# Designing a minibinder for an Aeromonas AfaD family invasin

The target was an AfaD family invasin from Aeromonas.

Target sequence: MAQLESPRVQDGHLLGRGRVMCGADHARFRVWMAPEYLAPDQQSYILTLVESQQARLQIRLQGHGWQKALPSESGIVRSGSESSAVFDIVAHGEQQILPGIYRLRVSGTCL

Starting binder sequence: LNAVFIFILLLDPGVLRISPNPNGGPVEAAAELRIPPNIYDAEIDEEDAEELLREAREQIKDLPEDIREEVIENVREMIEEAREELRRQR

In silico complex, binder last:
């Protein structure tokens, strides 16, 4: 019976999806999370379990057509003028995740 | 300049957040990502999908009708894509 044990997920396991929708002309999309979430590898983010600050969940933002932003701009960028773009929120690396609630804040813009 | 929206759909139980910025600047969505004891049993069934759509309509009820229609269309696509991916992950 493994119902309350920490699940183990593989790299890339889908945790959520996002979409940015633009009303005006643009050439690209950008999504990111605030720097305080940024992991040491500068390529992923660390979320903390609400009930236990020592429990962590490492995630990354990705998706078809998205590329890493420049080092001075965290997050991912996708070129294009379509009205919306989809991105994924996935587990970064193989890890065990303590069940519970983690806070997530994602920003986006049209450029 | 027109509005920018960000949509976040989290899986299990499904949570949907829609955040607009009517001024066209950057937008941020905050949501609670719930990790269940069995992450591989995640599923969005028809009743879940209807509830997510109801929640989406409430979050955008103050927007103009044509914008609301476009947002809901995007939400339907997101939910269907998520349902397909959850089946794939099983």
């Amino acid at each position: 019976m493994a119902q309350l044990e920490s699940p183990r997920v593989q790299d890339g396991h889908l945790l959520g999806r996002g979409r940015v929708m633009c009303g005006a002309d643009h050439a690209r999309f950008r999504v990111w999370m605030a720097p305080e979430y940024l992991a040491p590898d500068q390529q992923s983010y660390i979320l903390t379990l609400v009930e236990s600050q020592q429990a962590r969940l490492q995630i990354r933002l990705q998706g078809h057509g998205w590329q890493k932003a420049l080092p001075s701009e965290s997050g991912i960028v996708r070129s294009g003028s379509e009205s919306s773009a989809v991105f994924d929120i996935v587990a970064h690396g193989e890890q065990q995740i303590l069940p519970g609630i983690y806070r997530l804040r994602v920003s986006g813009t049209c450029l | 300049l027109n509005a920018v929206f960000i949509f976040i759909l989290l899986l299990d139980p499904g949570v949907l957040r829609i955040s607009p910025n009517p001024n066209g600047g950057p937008v941020e969505a905050a949501a609670e990502l719930r990790i269940p004891p069995n992450i591989y049993d995640a599923e969005i069934d028809e009743e879940d999908a209807e509830e997510l759509l109801r929640e989406a309509r409430e979050q955008i009820k103050d927007l103009p009708e044509d914008i609301r229609e476009e947002v809901i269309e995007n939400v339907r696509e997101m939910i269907e894509e998520a349902r397909e991916e959850l089946r794939r992950q099983r």

Every structure and change in binding described here came from prediction, not from experiment.

## The paired strands

The first variant, L10I+A31S, was predicted to bind about as well as the starting binder, which remained the template, the best design so far. In the binder's first strand, L10 had rested against target L104, which isoleucine only grazed. In its third strand, S31 kept alanine's backbone hydrogen bond to L104, a bond that needs no particular side chain.

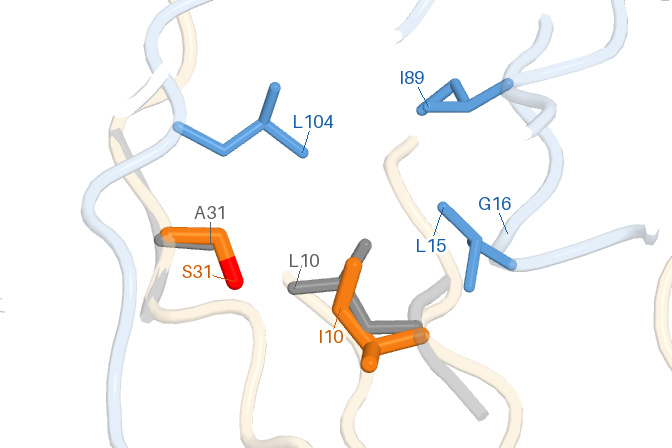
L10I and A31S near target L15, G16, I89 and L104, with old side chains in gray, new ones in orange and target residues in blue. Each close-up shows one of several predicted models, with close polar atoms joined by dashes; only those that persist from model to model count as bonds in the text.

I8Y+V27S was predicted to bind worse. Binder I8 had nestled among the target's hydrophobic F87, I89 and V106, whereas tyrosine held only V106. S27 preserved the backbone bond to target G108. A bulky ring with a polar tip may have fitted that greasy patch poorly, though the serine could also have contributed.

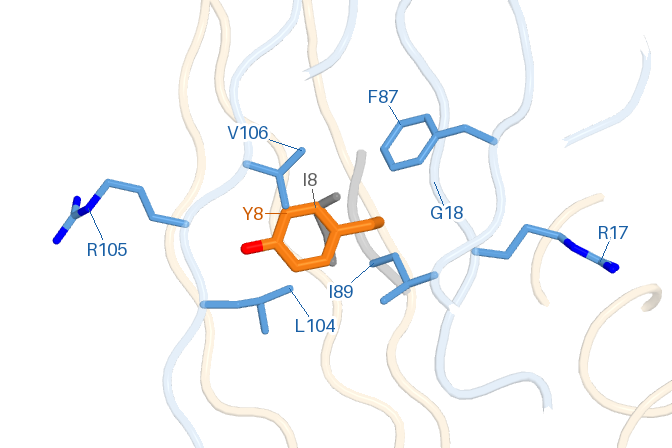
I8Y with target F87, I89, L104 and V106.

With F5Y+E32N, predicted binding hardly moved. Tyrosine, like phenylalanine, lay against target M21 and bonded to its backbone, so the extra hydroxyl seemed tolerated. On the third strand, N32 stayed beside target I101 and added a hydrogen bond to R103, without evident benefit.

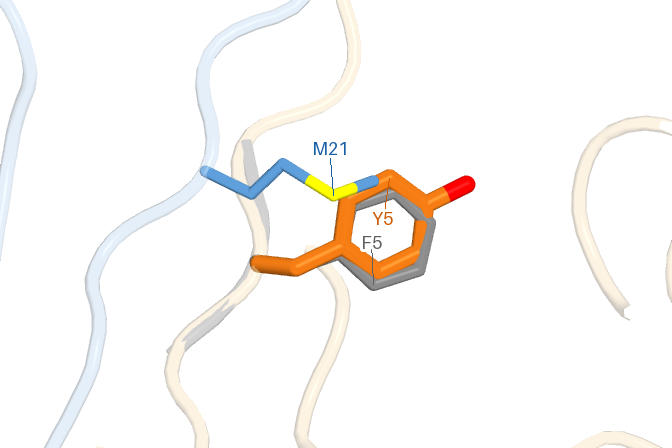
F5Y beside target M21.

F7I+A30Q also came out level in predicted binding. Binder F7 had covered target R19 and M21. The smaller isoleucine gave up side-chain contact with R19 but kept the backbone bond, while Q30 leaned on target R105 as alanine had.

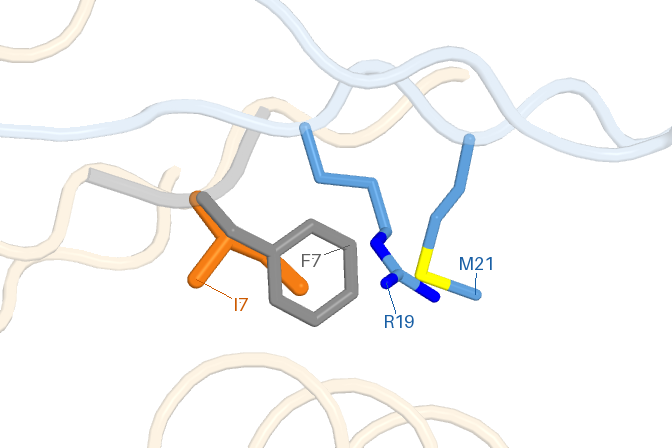
F7I with target R19 and M21.

## The first strand and second helix

F7Q+Q89W was predicted to bind much like the template. Q7 stayed with target R19 and let go of M21, again suggesting that no ring was needed in this arrangement. Near the end of the binder's second helix, W89 still touched target H13 and L14 but lacked glutamine's hydrogen bonds to them.

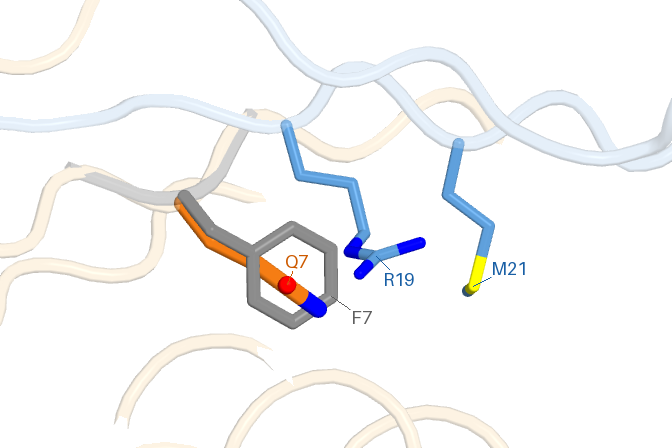
F7Q with target R19 and M21.

No real change in binding was predicted for A29R+E77D. Arginine kept position 29's backbone bond to target V106. On the helix, the shorter D77 lost glutamate's salt bridge to target R19, and binder E81 lost its own, while binder E32 gained one to target R103. The helix's charge pairs thus looked dispensable.

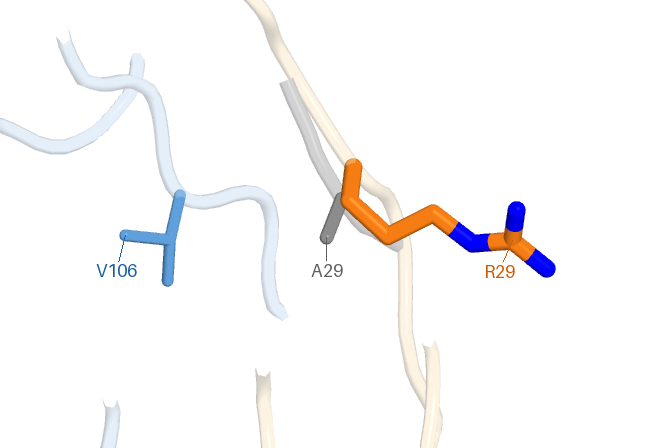
A29R beside target V106.

A3P+Q89R was predicted to bind better and became the template. In the binder's opening loop, P3 retained alanine's backbone bond to target G23. R89 kept glutamine's hydrogen bond to the target L14 backbone but shed its other contacts with H13 and L14. Proline can stiffen a loop, but the contacts did not explain the gain, and neither swap was tested alone.

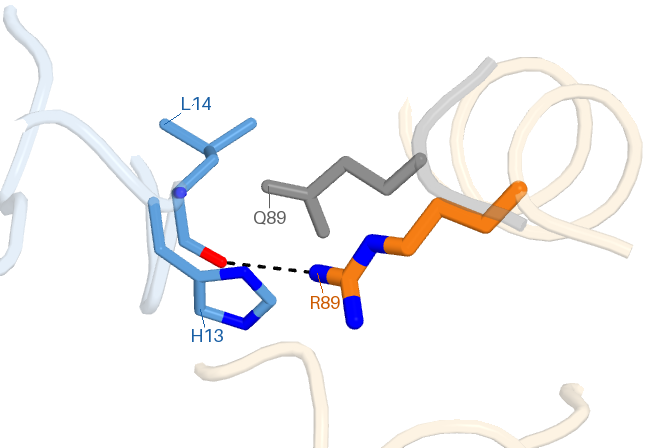
Q89R with target H13 and L14.

## The ends of the strands

For L9F+I35Y, the prediction was worse binding. F9 kept leucine's backbone bond to target R17. At the end of the binder's third strand, I35 had fitted against target I97, P99 and Y102. Tyrosine retained I97 and reached P7, but left P99 and Y102, and binder P37 also slipped off P99. The long ring may have been too large for this hydrophobic corner.

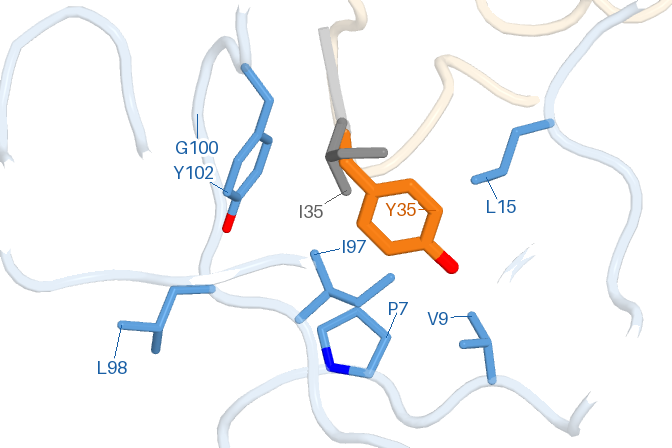
I35Y with target P7, I97, G100 and Y102.

N2D+I35V left predicted binding essentially unchanged. Valine, branched and nonpolar like isoleucine, preserved the contacts with target I97, P99 and Y102 and the backbone bond to G100. In the opening loop, D2 touched target G23 as well as asparagine's partner, A24.

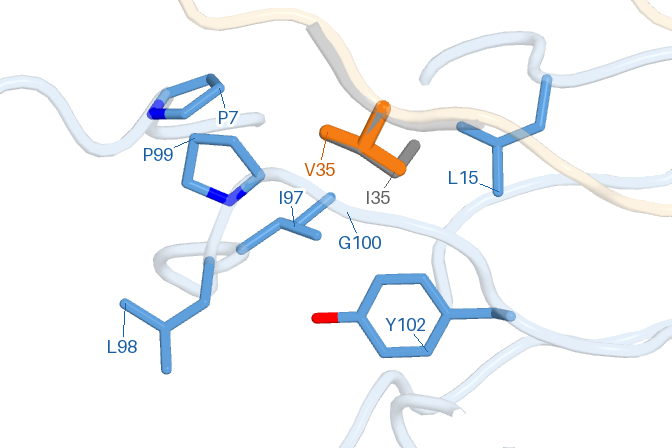
I35V with target I97, P99, G100 and Y102.

D12F+E69R was predicted to bind better, and both swaps were carried forward. Position 69, on the helix, had no lasting target contact before or after. Binder D12, just past the first strand, had merely brushed the target, but phenylalanine lay across target L14, L15 and G16 and bonded to the L15 backbone.

That bond had belonged to binder L11: the first strand had slid by one residue, changing its register. Because side chains alternate sides along a strand, their roles changed too. Binder I8 now paired with target R19, while F5, F7 and L11 turned toward the target's hydrophobic interior, meeting residues such as V20, F87 and L104. F12 plausibly favored this arrangement, although it was never separated from R69.

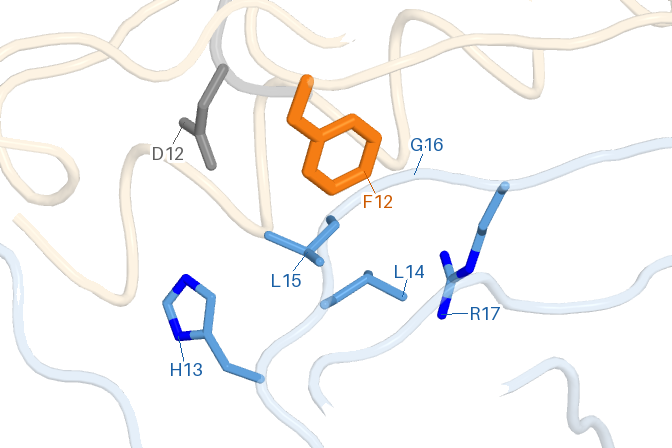
D12F with target H13, L14, L15 and G16.

I35H+N74Y was predicted to bind about the same as this new template. Histidine's compact ring maintained isoleucine's contacts with target I97, P99 and Y102. On the helix, Y74 still covered target R19 and M21, exchanging asparagine's hydrogen bond to R19 for one to S84.

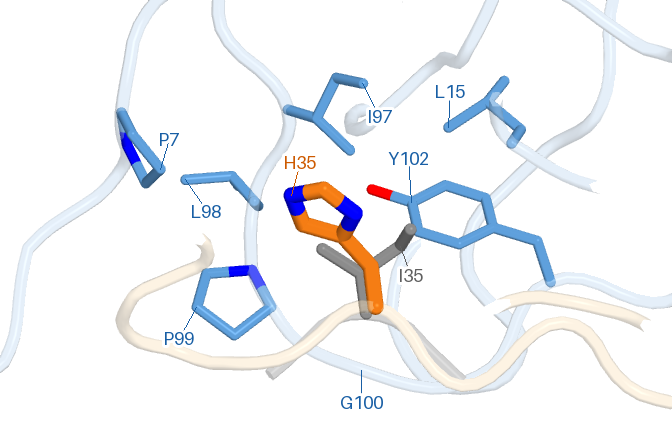
I35H with target I97, P99, G100 and Y102.

## Along the target's R17 to M21 edge

Worse binding was predicted for I8A+P37L. Binder I8 had bonded to the target R19 backbone, but A8 only skimmed R17 and G18. The opening loop regained its earlier contacts and binder F5 left target V20 and G108, suggesting a return to the old register. L37, in a loop, made firmer contact with target P99 than proline had. Alanine favors strands less than isoleucine does, which may have unsettled the pairing.

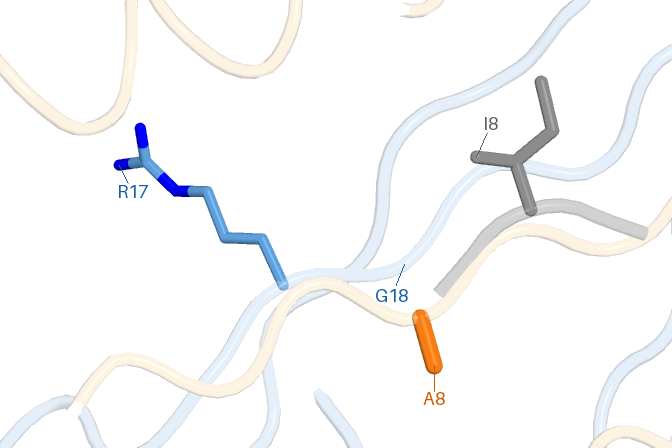
I8A near target R17 and G18, with the old binder overlaid on the new pose.

F7W+L11I was predicted to bind far worse. Binder F7 had been tucked among target V20, F87, V106, S107 and G108, whereas tryptophan lay out over R19 and M21. I11 left leucine's partner, target L104, and paired with L15. The strand had slipped back to its original register, perhaps because tryptophan was too big for the inward position, though isoleucine may have shared the blame.

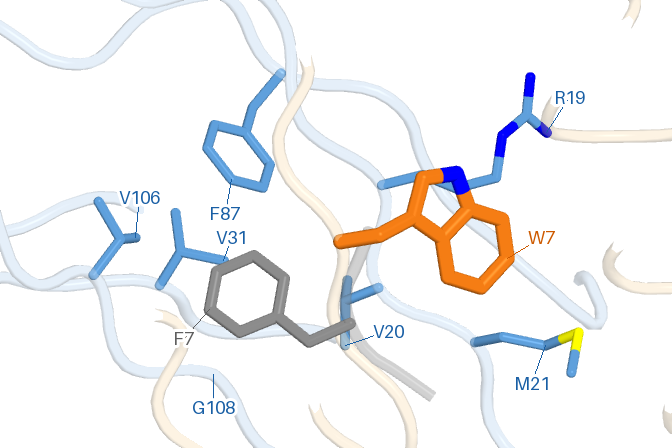
F7W with target R19, V20, M21, F87 and V106.

P26H+N74F made little difference to predicted binding. In the loop before the binder's third strand, H26 added target W32 to proline's contact with T109. F74 covered target R19, M21 and S84 without asparagine's hydrogen bond to R19, so that bond appeared optional.

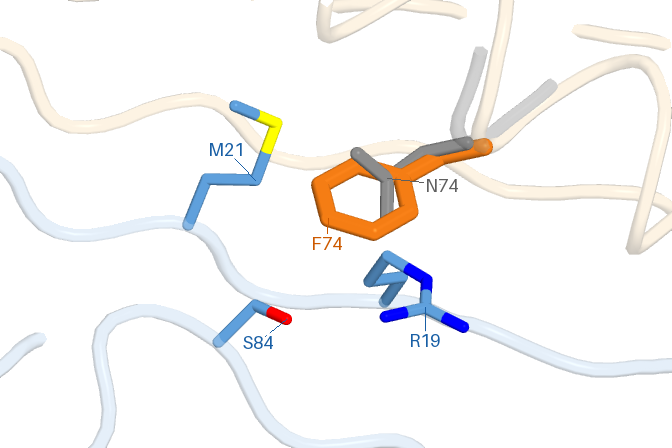
N74F with target R19, M21 and S84.

The variant L11N+R89Y was predicted to bind worse. Binder L11 had faced target L104, but asparagine instead bonded to the backbones of L14 and L15, and the old register returned. Y89 kept arginine's bond to the L14 backbone while losing the one to H13. Burying an amide among hydrophobic groups is costly, which might explain the strand's retreat.

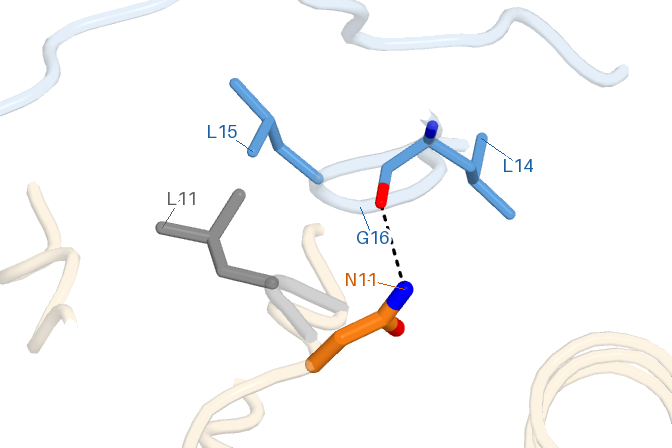
L11N near target L14, L15 and G16, with the old binder overlaid on the new pose.

## The hydrophobic contacts and the R105 face

Predicted binding was also worse with I35N+N74M. N35 kept the backbone bond to target G100 and the contact with P99, but lost isoleucine's hold on I97 and Y102. M74 covered target R19, M21 and S84, like the rings tolerated there earlier. That made the small, polar N35 the likelier cause.

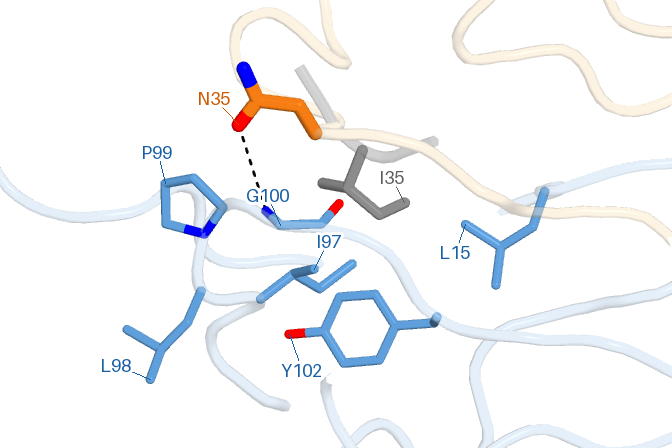
I35N with target I97, P99, G100 and Y102.

F5N+F7I was predicted to bind better, and it replaced the template. Binder F5 had pressed against target V20, F29, G108, T109 and C110, and asparagine traded all that for a hydrogen bond to the G23 backbone. I7 stayed inward against target V20, F87 and V106, releasing S107 and G108. Binder V27 now settled against G108, and binder E28 bonded to S107.

Removing the rings may have relieved crowding and let the third strand sit closer. F7I had been part of a neutral variant earlier, but its side chain had then faced outward.

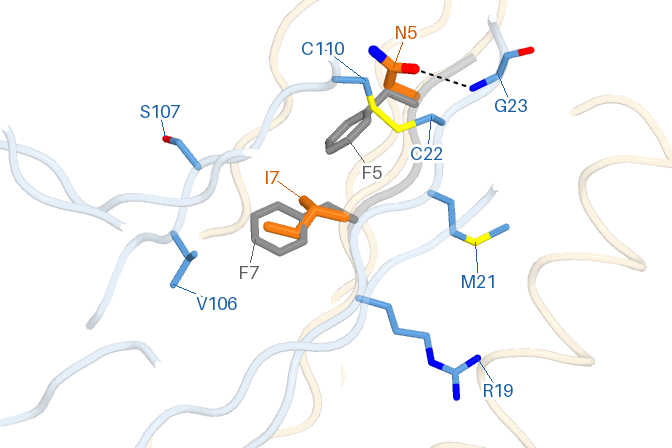
F5N and F7I with target M21, G23, V106, S107 and C110.

L11A+E28D was predicted to bind about equally well and was not kept. A11 lost leucine's contact with target L104, so a large side chain seemed unnecessary there in this template. D28 preserved glutamate's salt bridge to target R105 and hydrogen bond to S107, although binder E32 lost its bridge to target R103.

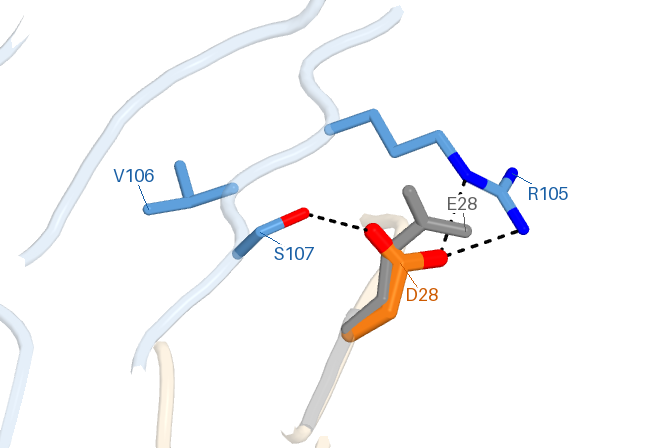
E28D with target R105, V106 and S107.

## The whole interface

The best design carried A3P+F5N+F7I+D12F+E69R+Q89R. It was predicted to bind far better than the starting binder, with a confidently modelled interface.

Final binder sequence: LNPVNIIILLLFPGVLRISPNPNGGPVEAAAELRIPPNIYDAEIDEEDAEELLREAREQIKDLPEDIRREVIENVREMIEEAREELRRRR

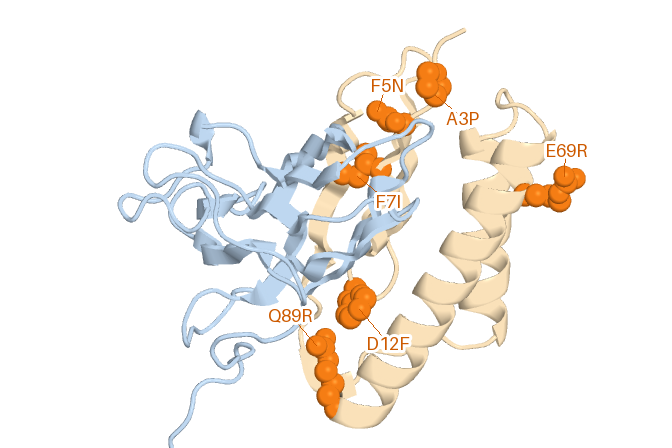
The final complex, with the target in pale blue, the binder in pale orange and side chains that differ from the start as orange spheres.

The predictions favored a binder that paired its backbone with the target on both sides of a hydrophobic groove. Binder positions 6, 8, 10 and 12 paired with target M21, R19, R17 and L15, while positions 27 to 35 ran alongside target G108 to G100. Since swaps came in pairs, the preferences of individual positions remained inferences.

In the favored register, binder I7 and L9 offered medium-sized hydrophobic side chains to the patch around target F87 and V106, and F12 covered target L14 to G16. Position 5 suited a small polar residue that could reach the target G23 backbone. Position 35 needed a compact side chain touching target I97, P99 and Y102, as isoleucine, valine and histidine did. Either acid at 28 complemented target R105, and R89 bonded to target H13 and L14, while helix positions 74 and 77 were forgiving.

The predictions argued against tryptophan at 7, tyrosine or alanine at 8, and tyrosine or asparagine at 35. Isoleucine and asparagine at 11 were also suspect, though alanine was later tolerated. Above all, they disfavored changes that sent the first strand back to its original register.